# Nanobody design against UPF0102 protein AN396_10760

This site on UPF0102 protein AN396_10760, from an unclassified Candidatus Epulonipiscium, posed a mixed chemical problem. Aromatic and aliphatic side chains lay among acids and bases, spread over helix, strand and loop, so a binder had to cover nonpolar surface without stranding nearby charges. The structures and binding effects described here are plausible, but all were computed and none was measured.

Target sequence: MQERKTSVEIGKYYEDVAAQFLIDKGYTILKRNYRKKYEGEIDIICQRDDNIVFVEVKYRKSVRYGFPREFITYKKQNRIITVSKYYMMEEYNYDAVYTYDVIEICNDNINHIENAFFGG

Starting nanobody: QVQLVESGGGLVQAGGSLRLSCAASGSITNILEMGWYRQAPGKQRELVAAILLRSIIKYADSVKGRFTISRDNAKNTVYLQMNSLKPGDTAVYYCNLYQLDGDDGYSYWGQGTQVTVSS

Structure prediction before any mutation:
């Protein structure tokens, strides 16, 4: 019995990989696919110690020019920052420390880039 | 095409053990996941255990500490050691293989093997 997977379903798989990777490193997953209509979506919101971490998951089929990682565009960064502020207001009334991470997956390699960008 | 051959199911008393095996053959390309799902009558199919990207292991909460998934990469075979079985573990267990073939992802399922745990 065979099922073809859409690009959305493939992306979901890599988000699941990233979530389990974070759990294995000692993070607690707080929310997945947190969305604000018209503003954007955050793939994973997690916590380690007192730090709230907003995580963007990226995957690539191959390494380009020997570099395994790509930076997130400023447009995408601003969307994540905007949505994260809704989350921090709703859940913590801005009374918590938070950072922004990227998990990059290329083939079998997982690269966790802590503090990949700053929200201001 | 990929074929999955499951074995190891059966009837067992509560507290007992079973070991499931699933051998994959055919057009094996870039395996993303191999694992086990189960479905009890009237319920949706649920994850039991999976190996992601060859090394990341995920378990359902209900089986943690009792079940162990492992894989023999040379044989493209995945195993599920099920210990301390409970009547609530009764279900048809399905082997799953998820792989990339180019840009496309394909998920394959075995025929299922019945596990019945009597009290």
């Amino acid at each position: 019995m065979q099922e073809r997977k859409t690009s959305v379903e493939i992306g979901k798989y890599y988000e699941d990989v990233a979530a389990q990777f974070l759990i294995d490193k000692g993070y607690t997953i707080l929310k997945r696919n947190y969305r604000k209509k018209y503003e954007g979506e955050i793939d994973i919101i997690c916590q380690r110690d007192d730090n709230i971490v907003f995580v963007e998951v990226k995957y690539r089929k191959s390494v380009r020019y020997g570099f395994p990682r790509e930076f997130i565009t400023y447009k995408k960064q601003n969307r994540i920052i905007t949505v994260s502020k809704y989350y921090m207001m709703e859940e913590y009334n801005y009374d918590a420390v938070y950072t922004y991470d990227v998990i990059e997956i290329c083939n079998d390699n997982i690269n966790h880039i802590e503090n990949a960008f700053f929200g201001g | 095409q990929v074929q999955l051959v499951e074995s190891g199911g059966g009837l067992v008393q509560a507290g007992g053990s079973l070991r499931l095996s699933c051998a994959a053959s055919g057009s094996i390309t870039n395996i993303l996941e191999m694992g086990w799902y189960r479905q009890a009558p009237g319920k949706q199919r649920e994850l039991v255990a999976a190996i992601l990207l060859r090394s990341i292991i995920k378990y359902a909460d209900s089986v943690k500490g009792r079940f162990t998934i492992s894989r023999d990469n040379a044989k493209n075979t995945v195993y599920l050691q099920m210990n301390s079985l409970k009547p609530g573990d009764t279900a048809v267990y399905y082997c799953n293989l998820y792989q990339l073939d180019g840009d496309d992802g394909y998920s394959y399922w075995g025929q299922g093997t019945q596990v019945t745990v009597s009290s």

Numbering runs sequentially along each chain rather than by an antibody scheme. At the start, the nanobody's CDR3 lay along the target's N-terminal strand, while CDR1 and CDR2 met the helical surface around target Y13 and V17. Every mutation was in the nanobody, and each variant was compared with the current lead, initially this starting design.

## G105Y and Y106W

In CDR3, G105 made only a backbone hydrogen bond with target K5, and Y106 rested against target Q2 and R4. Changing them to tyrosine and tryptophan was predicted to strengthen binding, and the variant became the current lead.

Y105 kept the backbone bond, added contacts with target K5, I10, Y14 and K61, and hydrogen-bonded to Y14. W106 extended its reach to target E3. The larger rings probably filled unused space, though their contributions could not be separated.

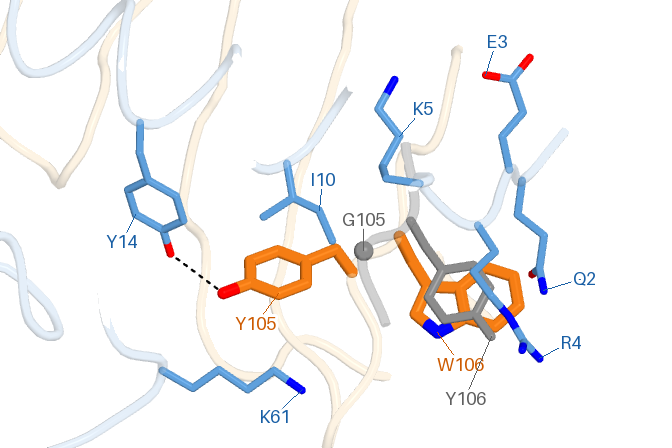
G105Y and Y106W beside target Q2, E3, R4, K5, I10, Y14 and K61, with old side chains gray, new ones orange and target residues blue. In every panel, a dashed line is a polar contact in that particular model; only those that persist from model to model count as bonds in the text.

## D103L and Y105F

D103 in CDR3 was hydrogen-bonded to target K61 through backbone, and Y105 lay among target K5, I10, Y14 and K61. With leucine and phenylalanine in their places, predicted affinity fell.

L103 kept its bond, and F105 kept the ring contacts but lost the hydrogen bond to target Y14. Either the missing hydroxyl or the loss of an acid near K61 could have been responsible.

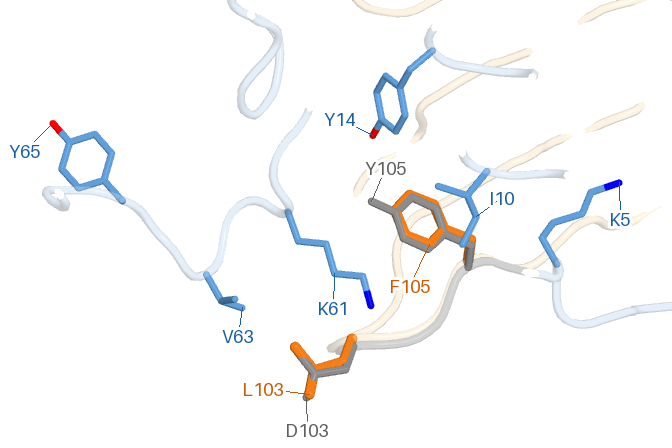
Y105F and D103L with target K5, I10, Y14, K61, V63 and Y65.

## Y105L and Y108V

This variant put aliphatic side chains in place of Y105, which reached target Y14 and K61, and CDR3's Y108, which touched target Q2. The pair was predicted to be damaging.

V108 still met Q2. L105 touched target K5, I10 and Y13 but no longer Y14 or K61, suggesting that leucine was too short to span the ring's site.

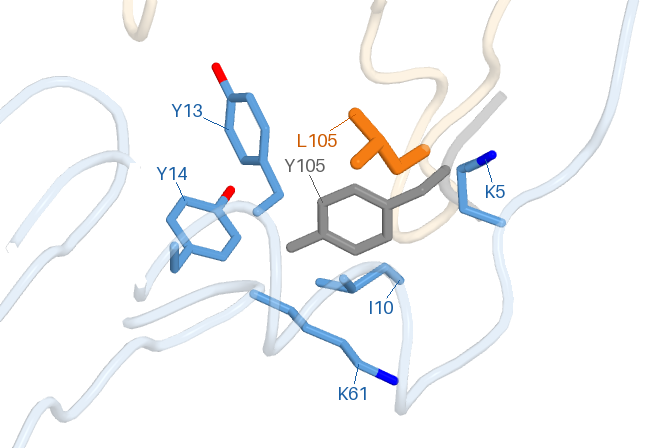
Y105L with target K5, I10, Y13, Y14 and K61.

## R54K and Y98L

R54 in CDR2 formed a salt bridge with target D108, and Y98 in CDR3 leaned on target K5 and Y13. Substituting lysine and leucine gave a predicted gain, and both were carried forward.

K54 preserved the salt bridge. L98 kept Y13 and exchanged K5 for target I10, a more hydrophobic partner. That match may explain the gain, although the lysine could also have contributed.

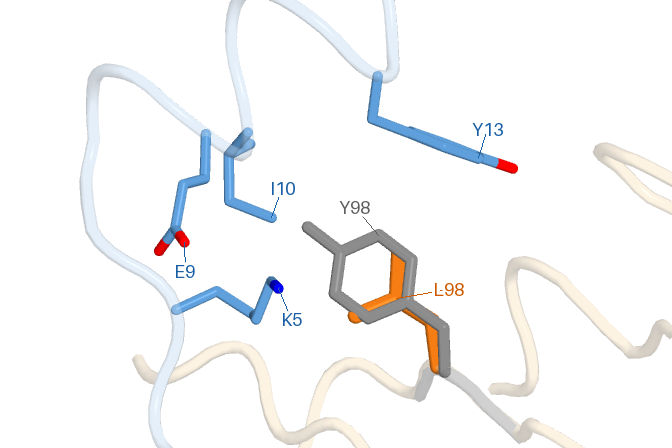
Y98L with target K5, E9, I10 and Y13.

## N30R and E33K

In CDR1, N30 only grazed target N107, while E33 lay against target Y13. Making them arginine and lysine was expected to enhance affinity, and this variant became the current lead.

R30 lay along N107 and hydrogen-bonded to its side chain and backbone, whereas K33 hardly reached Y13. Arginine's length and hydrogen-bond donors offered one explanation. The added positive charge near target D108 offered another, although binder K54 now touched that residue without a salt bridge.

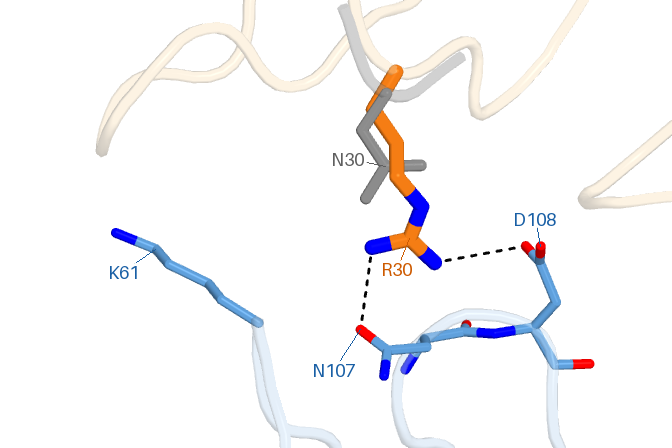
N30R with target K61, N107 and D108.

## K54D and L98Y

K54, beside target D108, became aspartate, and L98, against target I10 and Y13, reverted to tyrosine. Binding was predicted to weaken.

D54 found no lasting contact, plausibly because D108 repelled it. Y98 returned to target K5 and Y13, giving up I10, and binder L53 lost its backbone hydrogen bond to Y13. Either mutation could have contributed.

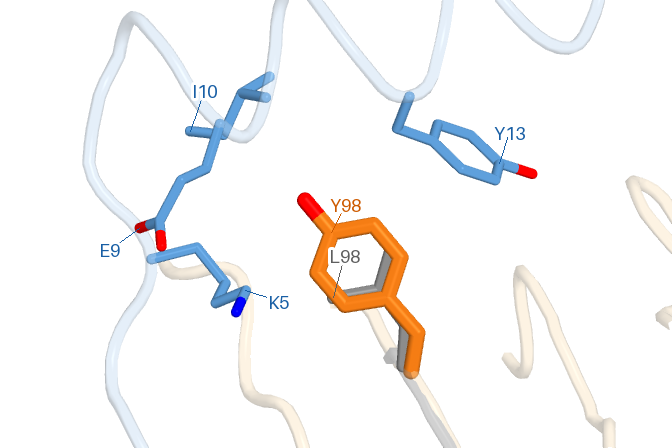
L98Y with target K5, E9, I10 and Y13.

## L98V and Y105L

L98 and Y105 shared target I10, with the former also touching target Y13 and the latter K5, Y14 and K61. Shortening them to valine and leucine produced a large predicted loss.

V98 made no consistent contact, and L105 retained only K5 and I10. Trimming both side chains probably left the surface around I10 poorly covered.

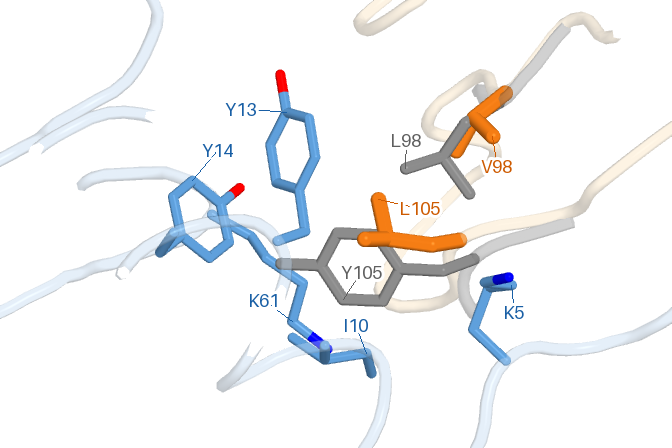
Y105L and L98V with target K5, I10, Y13, Y14 and K61.

## Y105V and W106H

Valine replaced Y105, which spanned target K5, I10, Y14 and K61, and histidine replaced W106, which covered target Q2, E3 and R4. Predicted affinity fell sharply.

V105 touched only I10 and lost the backbone bond to K5, while H106 had no stable partner. The smaller side chains appeared to loosen this part of CDR3 from the target strand.

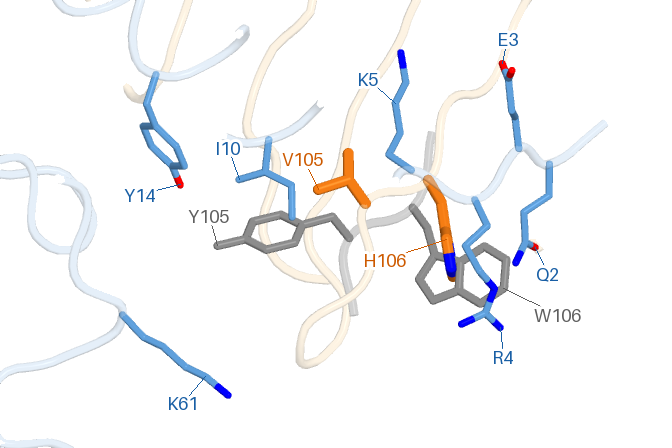
Y105V and W106H with target Q2, E3, R4, K5, I10, Y14 and K61.

## I57V and D104S

I57 in CDR2 only brushed target Q20, whereas D104 in CDR3 formed a salt bridge with target R4. Valine and serine were predicted to be tolerated, with no clear change, so the current lead stayed.

V57 remained peripheral, and S104 hydrogen-bonded to R4. A neutral polar contact seemed able to stand in for the ion pair.

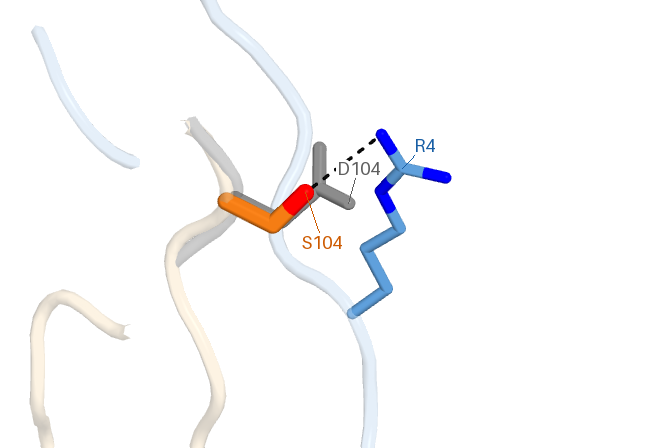
D104S with target R4.

## L52R and K54H

In CDR2, L52 sat against target Y13, D16 and V17, and K54 against target D108. Introducing arginine and histidine was expected to reduce affinity greatly.

R52 touched Y13 and V17 without pairing with D16, and H54 turned to target F21 and I110. Binder L53 lost target V17 and I110, and binder K58 lost its salt bridge with D16. An unpaired charge on nonpolar surface and the disturbed loop were both plausible causes.

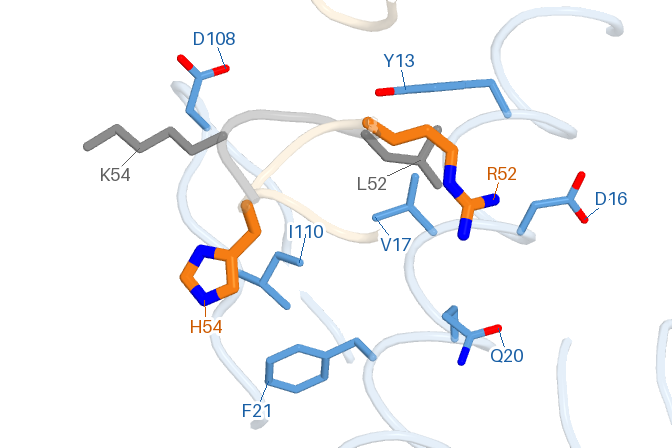
L52R and K54H with target Y13, D16, V17, Q20, F21, D108 and I110.

## I56T and L98R

I56 in CDR2, which contacted target Q20, became threonine, and L98, which contacted target I10 and Y13, became arginine. The combination was predicted to be severely damaging.

The complex could not be modelled reliably, so no new contacts could be assigned. A charge beside I10 may have been costly, but the threonine could not be excluded as a cause.

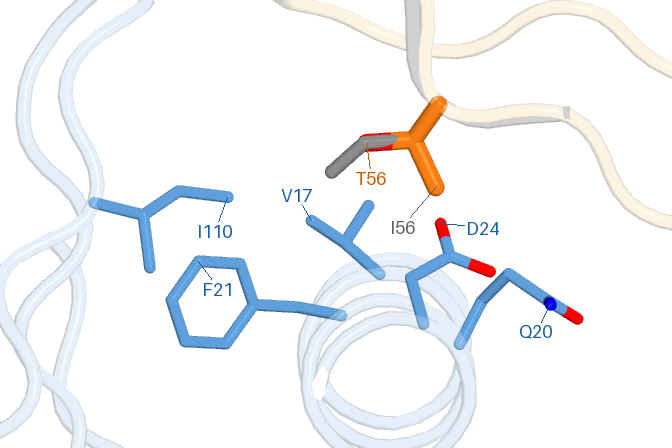
I56T laid onto the earlier design's pose, with target V17, Q20, F21, D24 and I110.

## I57F and D103S

I57 lay at the fringe of target Q20, and D103 had a backbone hydrogen bond with target K61. Phenylalanine and serine at these positions left predicted affinity about level, and neither was kept.

F57 stayed at the fringe, and S103 kept the bond. The acid at 103 therefore seemed dispensable.

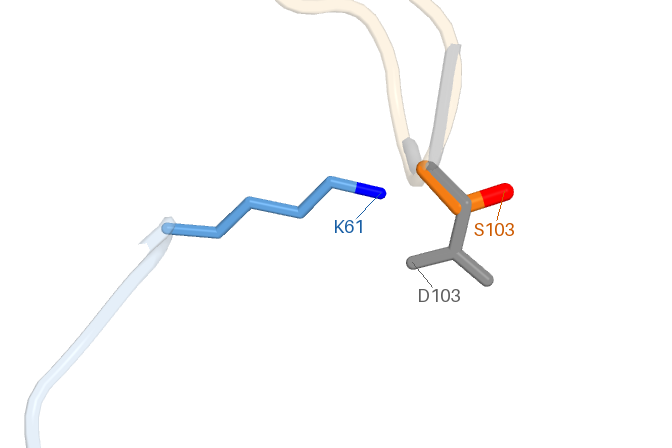
D103S with target K61.

## L32T and L52F

L32 in CDR1 touched target Y13 and hydrogen-bonded to it through backbone, while L52 covered target Y13, D16 and V17. Exchanging them for threonine and phenylalanine brought neither a predicted gain nor a loss, and the current lead was unchanged.

T32 preserved both interactions, and F52 added target Q20. However, binder L53 lost its bond to Y13 and binder K58 its salt bridge with D16, which may have offset the extra contact.

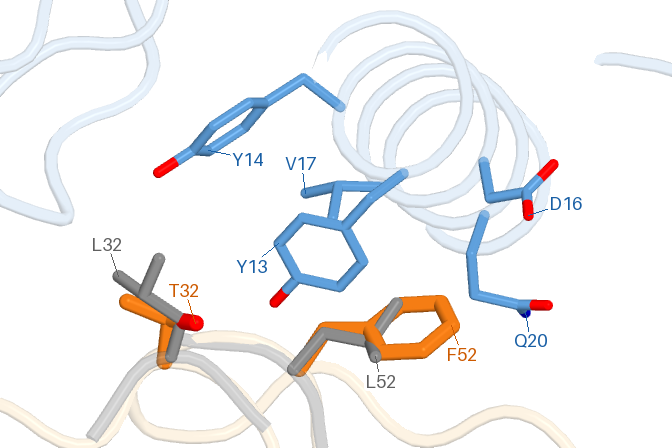
L52F and L32T with target Y13, Y14, D16, V17 and Q20.

## D103T and Y108R

Threonine replaced D103, bonded to target K61, and arginine replaced Y108, next to target Q2. The pair was predicted to be tolerated but offered no advantage and was not carried forward.

Both contacts survived, although framework residue W109 lost its backbone bond with target M1. Neither mutated position seemed to demand its original side chain.

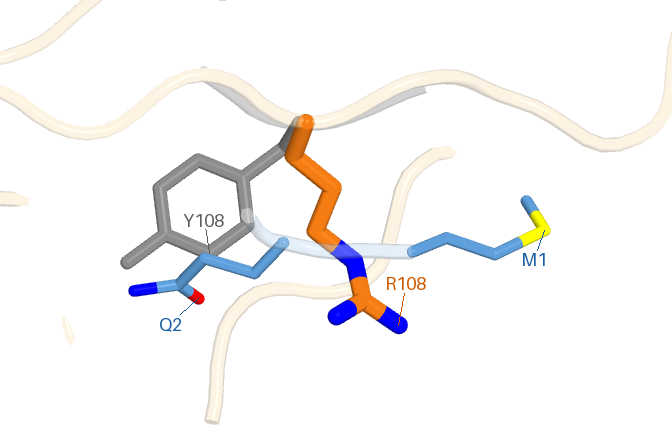
Y108R with target M1 and Q2.

## Y105V and W106E

Y105, among target K5, I10, Y14 and K61, again became valine, while W106, over target Q2, E3 and R4, became glutamate. The result was a predicted loss.

V105 kept its backbone bond and contacts with K5 and I10. E106 hydrogen-bonded to Q2 and formed a salt bridge with R4. The predicted loss was milder than with valine and histidine, so glutamate was the better of those two at 106, probably through these polar contacts.

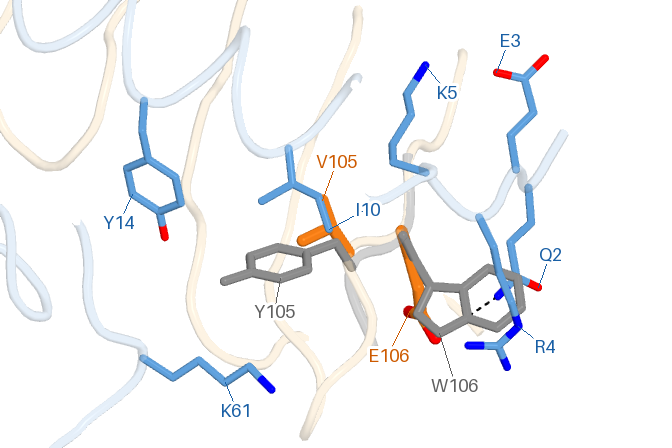
Y105V and W106E with target Q2, E3, R4, K5, I10, Y14 and K61.

## L53R and Y105E

L53 in CDR2 touched target V17, D108 and I110 and had a backbone hydrogen bond with target Y13; Y105 occupied its site by target I10 and Y14. With arginine at 53 and glutamate at 105, predicted affinity dropped steeply.

No trustworthy binding arrangement emerged. Both mutations put charges where nonpolar surfaces had met, so the cost of shedding water from either could have been responsible.

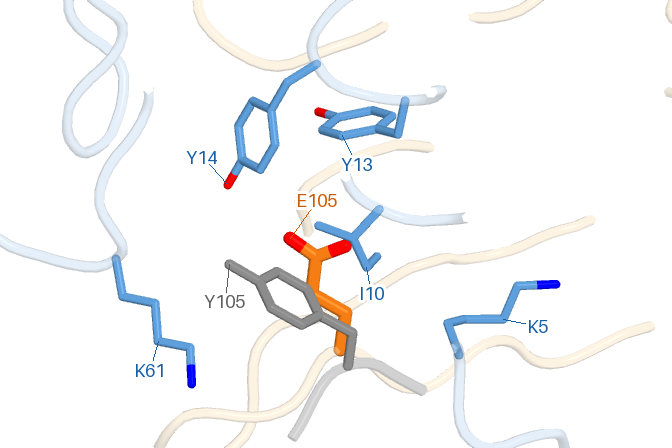
Y105E laid onto the earlier design's pose, with target K5, I10, Y13, Y14 and K61.

## R30F and Y108P

R30 was hydrogen-bonded to target N107, and Y108 rested on target Q2. Phenylalanine and proline in their places were predicted to weaken binding.

F30 touched target N107 and D108 but could not supply arginine's hydrogen bonds. P108 still met Q2, though proline may have strained the backbone. Binder L52 also lost target Y13 and D16, so the cause remained uncertain.

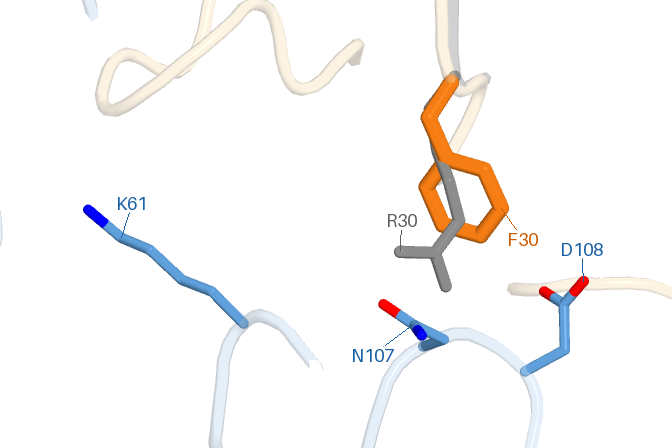
R30F with target K61, N107 and D108.

## R30K and Y108I

This variant exchanged R30, the partner of target N107, for lysine, and Y108, the neighbor of target Q2, for isoleucine. Predicted affinity held roughly steady, and the current lead remained.

I108 kept Q2, while K30 only skimmed target N107 and D108. Arginine's hydrogen bonds thus seemed unnecessary, and positive charge may have mattered more.

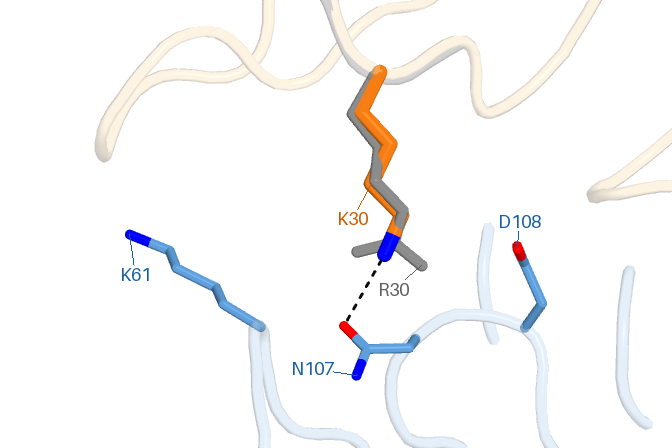
R30K with target K61, N107 and D108.

## R30Y and L52Y

Tyrosine replaced both R30, bonded to target N107, and L52, seated on target Y13, D16 and V17. These mutations were expected to reduce affinity.

Y30 touched N107 and hydrogen-bonded to target D108, and Y52 kept leucine's partners. Binder L53, however, lost target V17, D108 and its bond to Y13. Since phenylalanine at 52 had been tolerated, ring size alone was an unlikely cause; the added hydroxyl or the lost charge at 30 might have been involved.

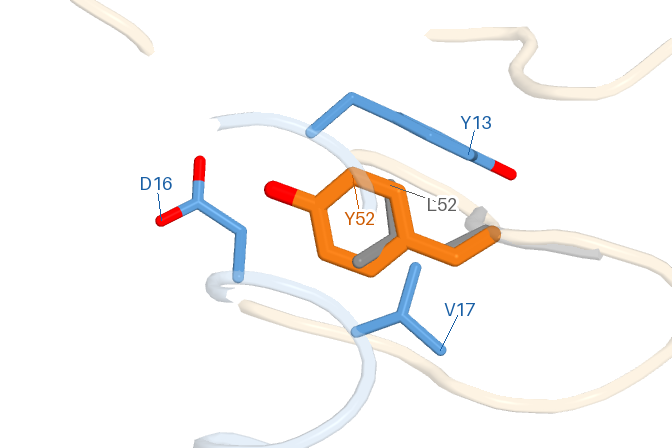
L52Y with target Y13, D16 and V17.

## The final design and what the target wants

The best design overall was the lead established by N30R and E33K, which also carried R54K, Y98L, G105Y and Y106W. Its interface was modelled with confidence, and its predicted affinity was far above that of the start.

Final nanobody: QVQLVESGGGLVQAGGSLRLSCAASGSITRILKMGWYRQAPGKQRELVAAILLKSIIKYADSVKGRFTISRDNAKNTVYLQMNSLKPGDTAVYYCNLLQLDGDDYWSYWGQGTQVTVSS

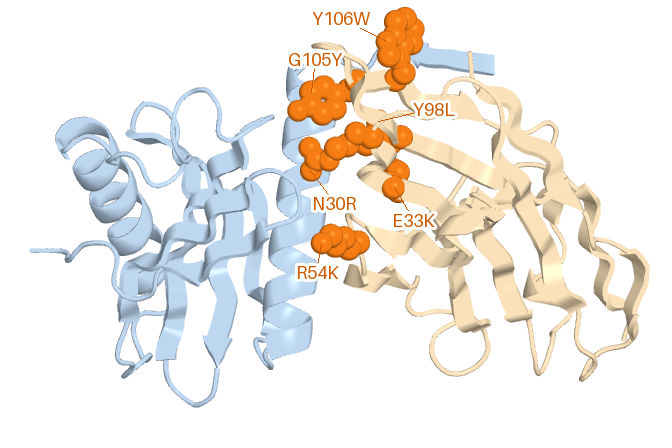
The final complex, with the target pale blue, the binder pale orange and side chains that differ from the start as orange spheres.

Because mutations came in pairs, most preferences at single positions were inferences. In CDR3, the predictions favored tyrosine at 105 to span target K5, I10, Y14 and K61, tryptophan at 106 over target Q2 to R4, and leucine at 98 against target I10 and Y13. Every variant that replaced Y105 had lower predicted affinity. Backbone hydrogen bonds from binder 105 and 107 held this loop along the target strand.

In CDR2, the predictions favored hydrophobic side chains around target V17 and I110, with leucine or phenylalanine at 52 and leucine at 53. Near target N107 and D108, they favored arginine or lysine at binder 30 and lysine at 54. Binder positions 32, 57, 103, 104 and 108 offered more latitude, though variants with leucine at 103 or valine or proline at 108 showed predicted losses.

The predictions argued against shrinking binder 98, 105 or 106, putting charges at 52, 53, 98 or 105, placing an acid at 54, or exchanging the base at 30 for an aromatic ring. Overall, they favored well-fitted hydrophobic and aromatic side chains at the center of the site, with positive charge beside the loop bearing target D108.